# Fitting a helical minibinder to a cysteine-rich small domain

An isoleucine sits just behind the first methionine of our target, a cysteine-rich small domain-containing protein from Methanopyri. Its branched side chain offers a hydrophobic handle at a site made largely of loops and strands. We follow a 64-residue minibinder through successive substitutions, comparing each design with the working design, the best one up to that point. The structures are computed, and every effect on binding is a judgment drawn from a prediction model's assessment of the interface, with nothing measured.

Target sequence: MIPLAEKHFRKLDEENVTEPVGPNEDCDYYPCHYEGQDCTWCFCPLYPCEDESLGEWVKTREGEVWGCADCTMVHDERVAAFLLKRLREIGDGSVLEAVRRIEEDDELRRKLVEEAKRVWRSGQ

Starting binder: NSESILEILEKYGFELDDEIKEAVKNRDYDALAEIVEIRAKRNGISHSDVIEVQNYIYRLLRKQ

Folding the sequences together gives this model.
Amino acid sequence: MIPLAEKHFRKLDEENVTEPVGPNEDCDYYPCHYEGQDCTWCFCPLYPCEDESLGEWVKTREGEVWGCADCTMVHDERVAAFLLKRLREIGDGSVLEAVRRIEEDDELRRKLVEEAKRVWRSGQ
Amino acid sequence: NSESILEILEKYGFELDDEIKEAVKNRDYDALAEIVEIRAKRNGISHSDVIEVQNYIYRLLRKQ
């Protein structure tokens, strides 16, 4: 994961965030996607999710990389709450540890993407 | 993957000047990540695009 994402996940652990933080109107970039969005997951904990309903493969001359800048799933408050709980279970209380495990386990990551999508669809 | 990184940066509107080319040649993620963050406002790039471009650079540098 990129250093900025690591710093963000560490901050969620240090502040013992257990509920979605809601809109972060103090952030200079808010709203990144839409007014009223939840900002708990400013960095997606499921990157690279590789689900083409949520993003796309960006092709380059020498290969491809996963892109999902327009995805809003993790900014839904219900999805954000689900991921907070689920990741702390996976990481034995640590979001940062959970994200490290998810990054290295494609099967776990895909499973979590499907679970998150189910939560998201149920609230739409 | 140096060519892929330059291609991505150009796609997002970054001018491929000597600073960028040197950082890519040296495979310097920290320099590239800082350049992307600082120059993003000049290029009209959102924060989510900054994060996405930084992820692209990170993964492309690690593939070698």

## Glu7Arg

Glu7Arg reverses a charge in the binder's first helix, and the design is predicted to bind more weakly than the start. Neither sequence can be placed reliably on the target, so there are no contacts to explain the difference. The start remains the working design.

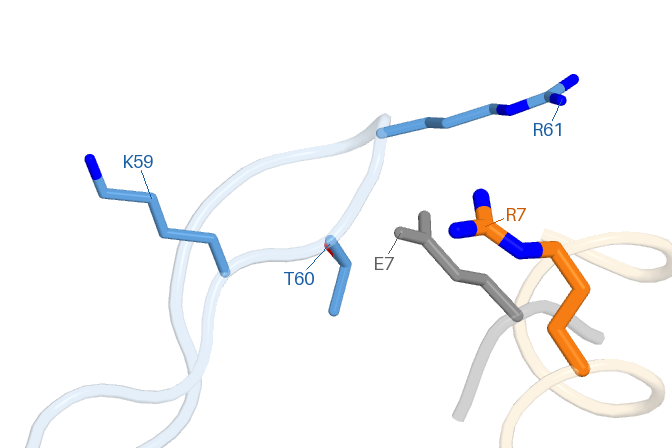
Glu7Arg near target Lys59, Thr60 and Arg61, with the old side chain gray, the new one orange and target residues blue. Only one of the repeated predictions is pictured each time, with dashes for its possible hydrogen bonds; the text goes by what most predictions agree on, which may be fewer bonds.

## Asn55Glu

With Asn55Glu in helix 4, predicted binding is weaker. A neutral amide becomes a longer, negatively charged side chain, but the binder's placement is too uncertain to say what that charge meets. Asn55 stays.

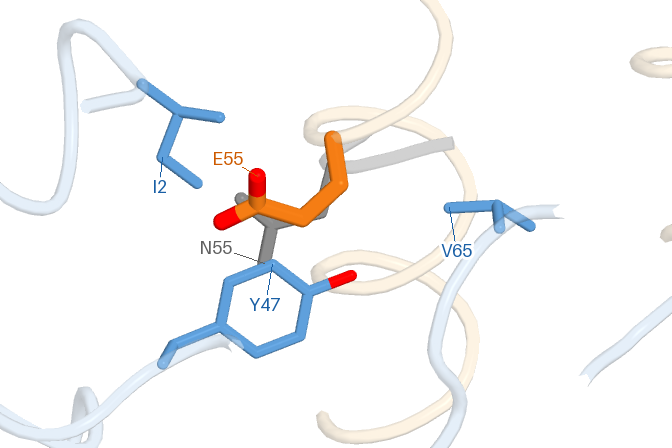
Asn55Glu with target Ile2, Tyr47 and Val65.

## Ile8Thr

The design carrying Ile8Thr in helix 1 is also predicted to bind more weakly. Threonine keeps isoleucine's branching while being smaller and more polar. Without a dependable complex we cannot tell which property matters, and the substitution is dropped.

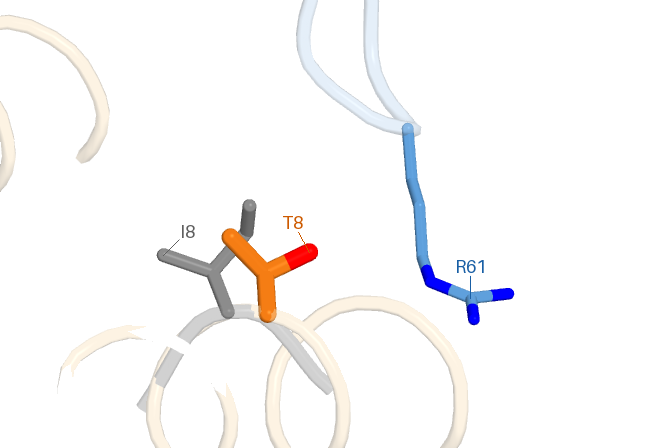
Ile8Thr near target Arg61, with the old binder laid onto the new pose.

## Ser4His

Ser4His, near the beginning of helix 1, weakens predicted binding. An imidazole ring takes more room than serine's hydroxyl, though the docking is still too uncertain to identify a clash. We keep the starting sequence.

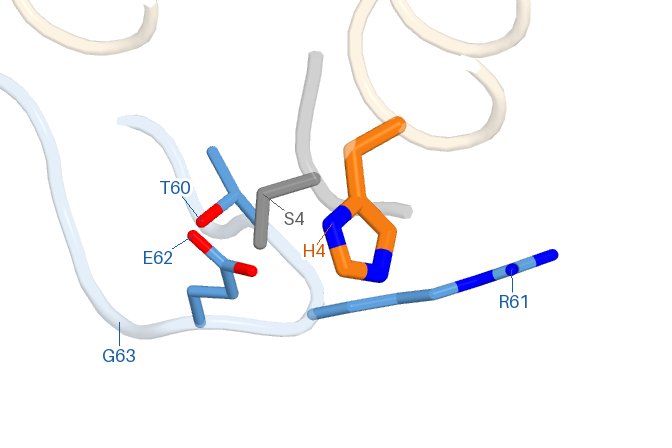
Ser4His beside target Thr60, Arg61, Glu62 and Gly63.

## Ile8Met/Gln54Leu

Ile8Met/Gln54Leu alters helices 1 and 4 together, and this design is predicted to bind more tightly. The binder now takes a well-defined position, with its Met8 against target Val58 and its Leu54 against target Ile2.

Methionine is flexible enough to mould itself to a valine, while leucine replaces a polar amide with hydrocarbon suited to an isoleucine. Either could help, and the pair does not let us divide the credit. Both enter the working design.

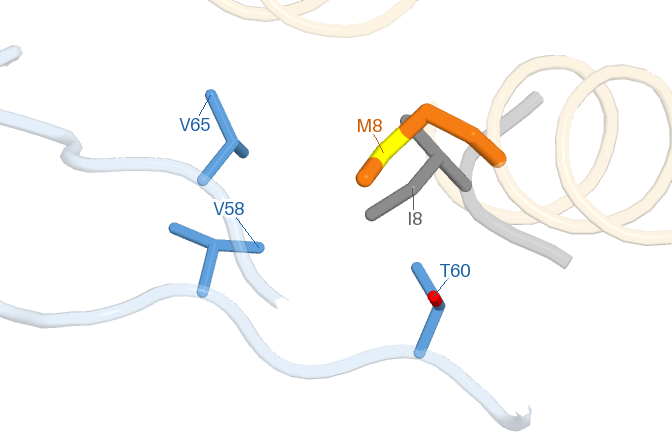
Ile8Met with target Val58, Thr60 and Val65.

## His47Lys

His47Lys, in helix 4, leaves predicted binding about the same. The histidine rests against target Tyr29, Cys32 and Phe43, whereas the lysine meets target Tyr29 and Cys42. Elsewhere, binder Lys41 reaches target Asp28 and binder Ile51 reaches target Cys42, but binder Tyr56 leaves target Thr60. The gains and losses may cancel, and His47 is retained.

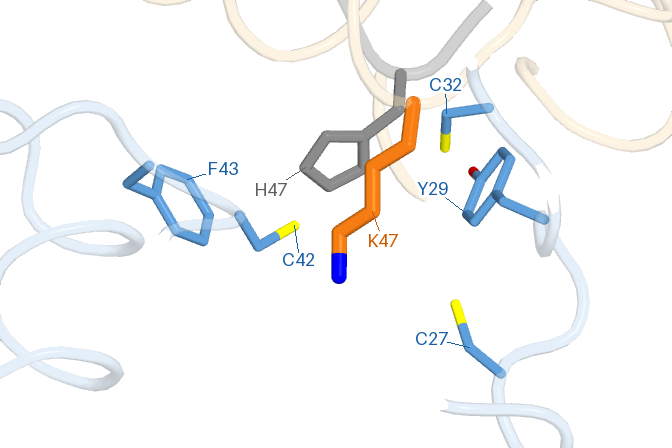
His47Lys among target Tyr29, Cys32, Cys42 and Phe43.

## Glu37Leu/His47Lys

Glu37Leu/His47Lys pairs that lysine with a substitution in helix 3 and is predicted to bind more weakly. Binder Glu37 had lain against target Leu4, but now the complex has no reliable arrangement.

Since the lysine alone makes little difference, suspicion falls on Leu37 or on the combination. A hydrophobic neighbour on the target evidently does not guarantee that leucine will suit a position. Neither substitution is kept.

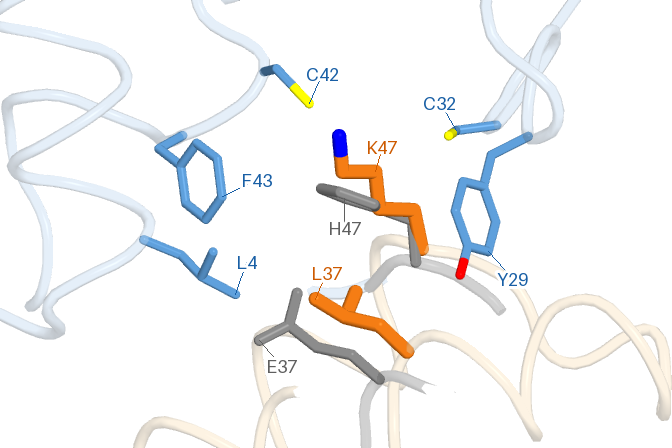
Glu37Leu/His47Lys with target Leu4, Tyr29, Cys32, Cys42 and Phe43.

## Tyr56Arg

With Tyr56Arg in helix 4, the binder is predicted to bind more tightly. The tyrosine touched target Thr60 and Val65 and hydrogen-bonded to the threonine. Arginine instead lies along target Val58 and Val65, presumably using its hydrocarbon stem.

Helix 1 also changes its contacts: binder Ser2 meets target Thr60 and Arg61, and binder Glu3 makes a backbone-to-backbone hydrogen bond with that arginine. Removing the ring may let the helix settle differently. Arg56 joins the working design.

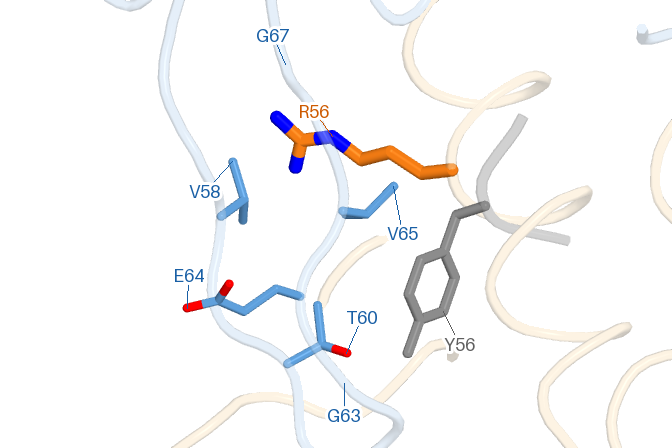
Tyr56Arg with target Val58, Thr60 and Val65.

## Ser4His alongside Arg56

Ser4His, made in this new background, is predicted to bind far more weakly. Binder Ser4 sat against target Arg61, and with histidine the binder can no longer be placed with confidence. Two unfavorable results for the same substitution suggest that this end of helix 1 has little room for a ring. Ser4 stays.

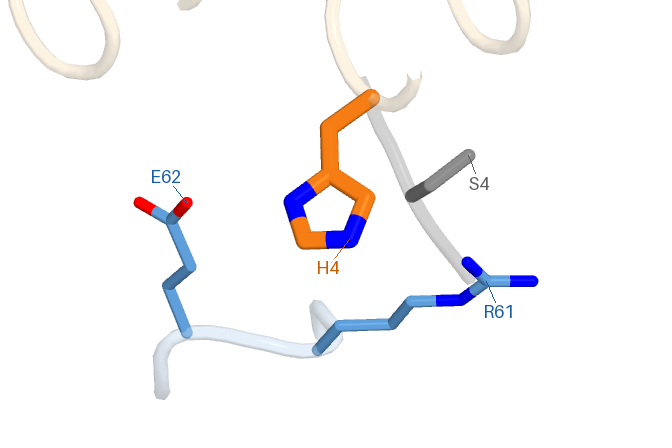
Ser4His beside target Arg61 and Glu62.

## Ser2Met/His47Glu

Predicted binding falls sharply with Ser2Met/His47Glu. Beforehand, binder Ser2 touched target Thr60 and Arg61, while binder His47 nestled among target Tyr29, Cys32 and Phe43. Afterward, no trustworthy complex remains.

Methionine could crowd the first patch, or a carboxylate could be poorly accommodated in the second, near target Asp28. We cannot separate these possibilities, and both substitutions are discarded.

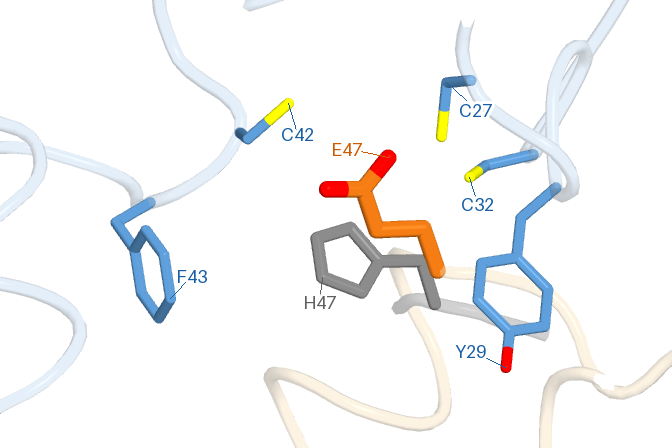
His47Glu among target Tyr29, Cys32, Cys42 and Phe43.

## Ser48Pro

Ser48Pro, early in helix 4, gives a design predicted to bind more tightly. Serine hydrogen-bonded to the backbone of target Ala69. Proline gives up that bond and fits against target Cys32, His33 and Ala69.

Proline disrupts the middle of a helix but is often comfortable in the first turn, where a backbone NH is not needed for helical hydrogen bonding. Here it may add both rigidity and a nonpolar contact surface. It is carried forward.

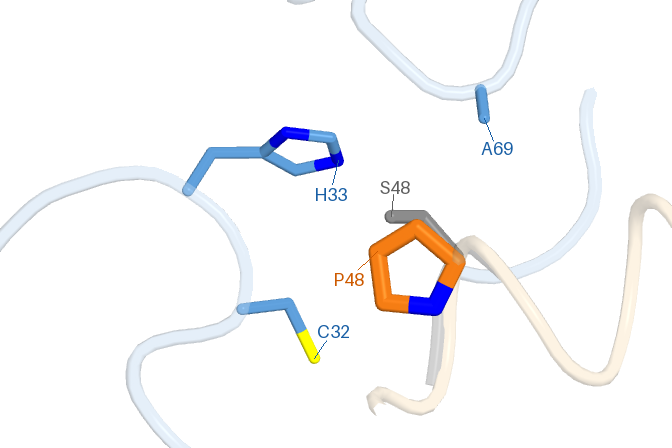
Ser48Pro with target Cys32, His33 and Ala69.

## Glu52Asp

Shortening an acid in helix 4 through Glu52Asp weakens predicted binding. Both side chains hydrogen-bond to the backbone of target Cys68 and Ala69, so the local contacts hardly explain it.

Farther away, binder Ser2 loses its target contacts, and binder Glu3 trades its backbone bond with target Arg61 for a salt bridge. Perhaps the binder must shift to keep the shorter acid within reach of the loop. Glu52 remains.

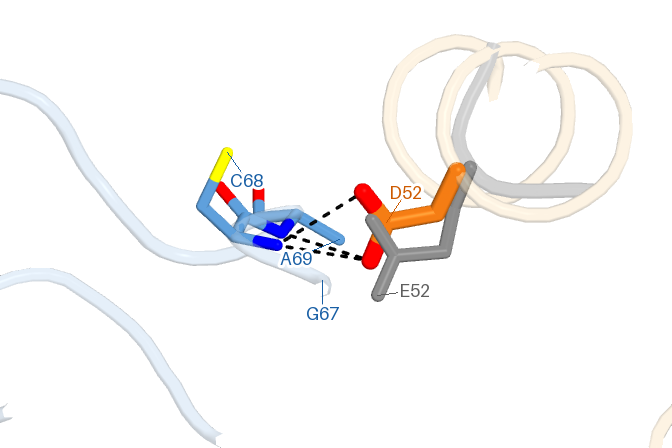
Glu52Asp beside target Gly67, Cys68 and Ala69.

## Asn55Trp

The Asn55Trp design is predicted to bind more weakly. Tryptophan preserves the asparagine's contacts with target Ile2 and Tyr47 and adds target Met1, so lost contacts are not the explanation. Glutamate was also unfavorable here, although in an uncertain complex, which suggests a preference for a compact, neutral side chain. We keep Asn55.

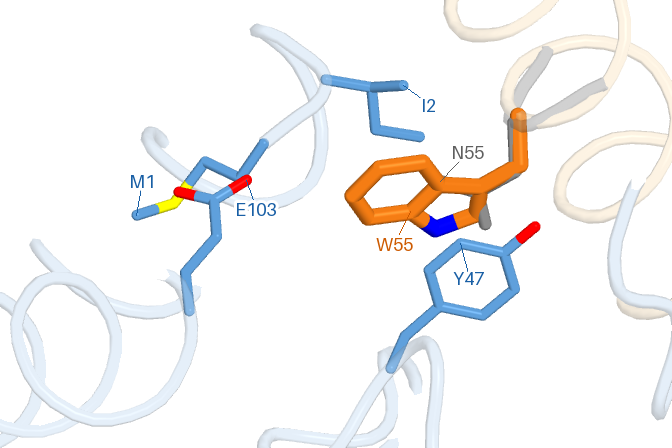
Asn55Trp with target Met1, Ile2, Tyr47 and Glu103.

## His47Val/Arg56Leu

His47Val/Arg56Leu makes helix 4 more hydrophobic, and predicted binding is weaker. Valine still touches target Tyr29 and Cys32 but misses Phe43. Leucine contacts target Val58 and Val65, where the working design's arginine now touches only Val65.

Binder Ser2 and Glu3 also lose their hold around target Arg61. Either loss might matter, and neither substitution can be blamed alone. The working design is unchanged.

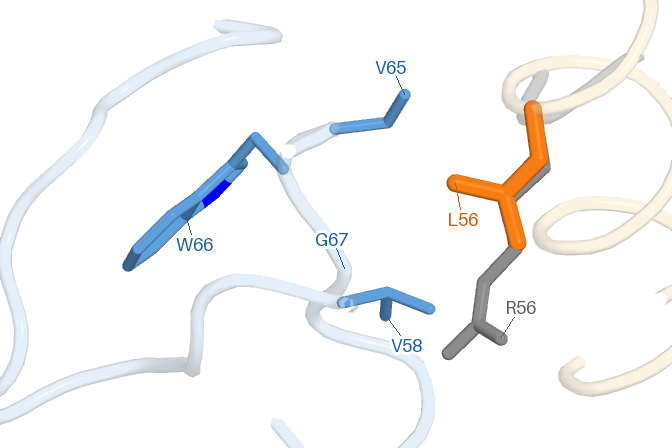
Arg56Leu with target Val58, Val65, Trp66 and Gly67.

## Arg56Gly

Arg56Gly removes the side chain altogether, and the design is predicted to bind more tightly. Arginine leaned on target Val65, which glycine only grazes. In helix 1, the Ser2 and Glu3 contacts give way to hydrogen bonds from binder Ser4 to target Thr60 and the backbone of target Glu62.

Glycine usually costs helix stability, but the space it leaves may let helix 1 seat better. That reading fits the earlier benefit of removing tyrosine, and the failure of leucine's extra contact to rescue its pair. Gly56 is adopted.

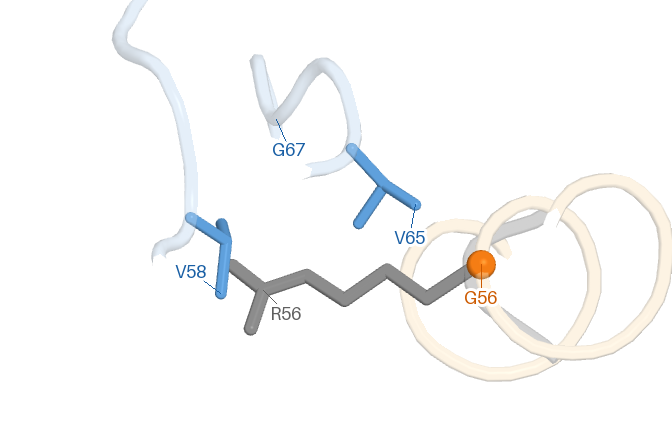
Arg56Gly with target Val58, Val65 and Gly67.

## Arg59Thr

Predicted binding is essentially unchanged by Arg59Thr in helix 4. Arginine stretches across target Tyr47 and Pro48, whereas threonine touches target Val65, and binder Lys11 picks up target Val58. One set of contacts appears to compensate for the other. The working design keeps Arg59.

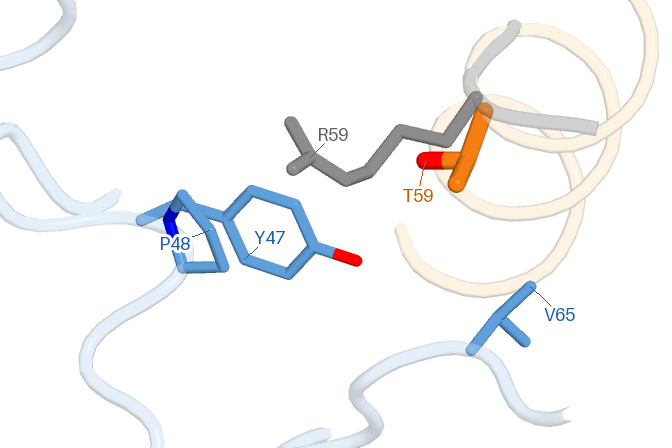
Arg59Thr with target Tyr47, Pro48 and Val65.

## Ala40Gly/Lys63Arg

Ala40Gly/Lys63Arg, in helices 3 and 4, is predicted to bind more tightly. Binder position 40 has no persistent target contact in either form, and both lysine and arginine at 63 hydrogen-bond to the backbone of target Glu64.

The differences lie elsewhere: binder Lys41 forms a salt bridge with target Asp28, and binder Leu54 regains contact with target Ile2. A neighbouring glycine might help Lys41 reorient, but neither substitution is tested alone. Both are kept.

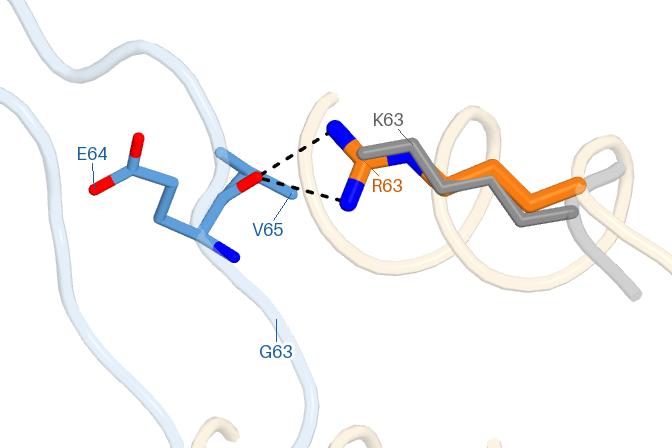
Lys63Arg beside target Gly63, Glu64 and Val65.

## His47Lys alongside Pro48

His47Lys, now next to proline, is predicted to bind about as tightly as the working design. Lysine keeps contact with target Tyr29 and exchanges target Cys32 for Cys42, which binder Ile51 also reaches. As before, the patch seems to accept either side chain, and His47 stays.

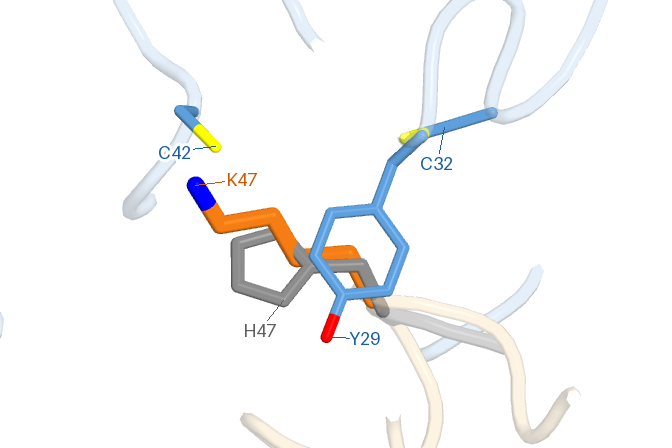
His47Lys with target Tyr29, Cys32 and Cys42.

## What this target wants from a binder

The best design overall carries Ile8Met/Ala40Gly/Ser48Pro/Gln54Leu/Tyr56Gly/Lys63Arg. It is predicted to bind far more tightly than the start, with a confidently modelled interface.

Final binder: NSESILEMLEKYGFELDDEIKEAVKNRDYDALAEIVEIRGKRNGISHPDVIEVLNGIYRLLRRQ

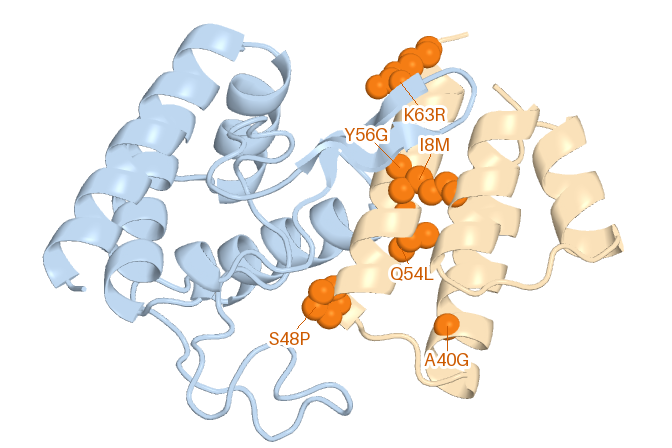
The final complex, with the target pale blue, the binder pale orange and side chains that differ from the start as orange spheres.

The predictions favor an interface carried by helix 4. At its beginning, histidine or lysine at 47 meets target Tyr29, proline at 48 fits against target Cys32, His33 and Ala69, and Ile51 covers target Phe43. Position 52 favors the reach of glutamate toward the backbone of target Cys68 and Ala69. Farther along, binder Leu54, Asn55 and Tyr58 gather around target Ile2, joined by the binder's own Tyr29, while binder Arg63 bonds to the backbone of target Glu64.

The other helices support this core. Hydrophobic Met8 on the binder finishes against target Val65, and small, polar Ser4 bonds to target Thr60, apparently helped by the room glycine leaves at 56. Salt bridges link binder Glu3 to target Arg61 and binder Lys41 to target Asp28.

On the binder, the predictions disfavor histidine at 4, aspartate at 52 and tryptophan at 55, and, with less structural support, arginine at 7, threonine at 8 and glutamate at 55. Glu37Leu/His47Lys, Ser2Met/His47Glu and His47Val/Arg56Leu are disfavored as pairs. Overall, they favor side chains sized to let helices 1 and 4 sit on the target together, even when a larger residue would touch more of it.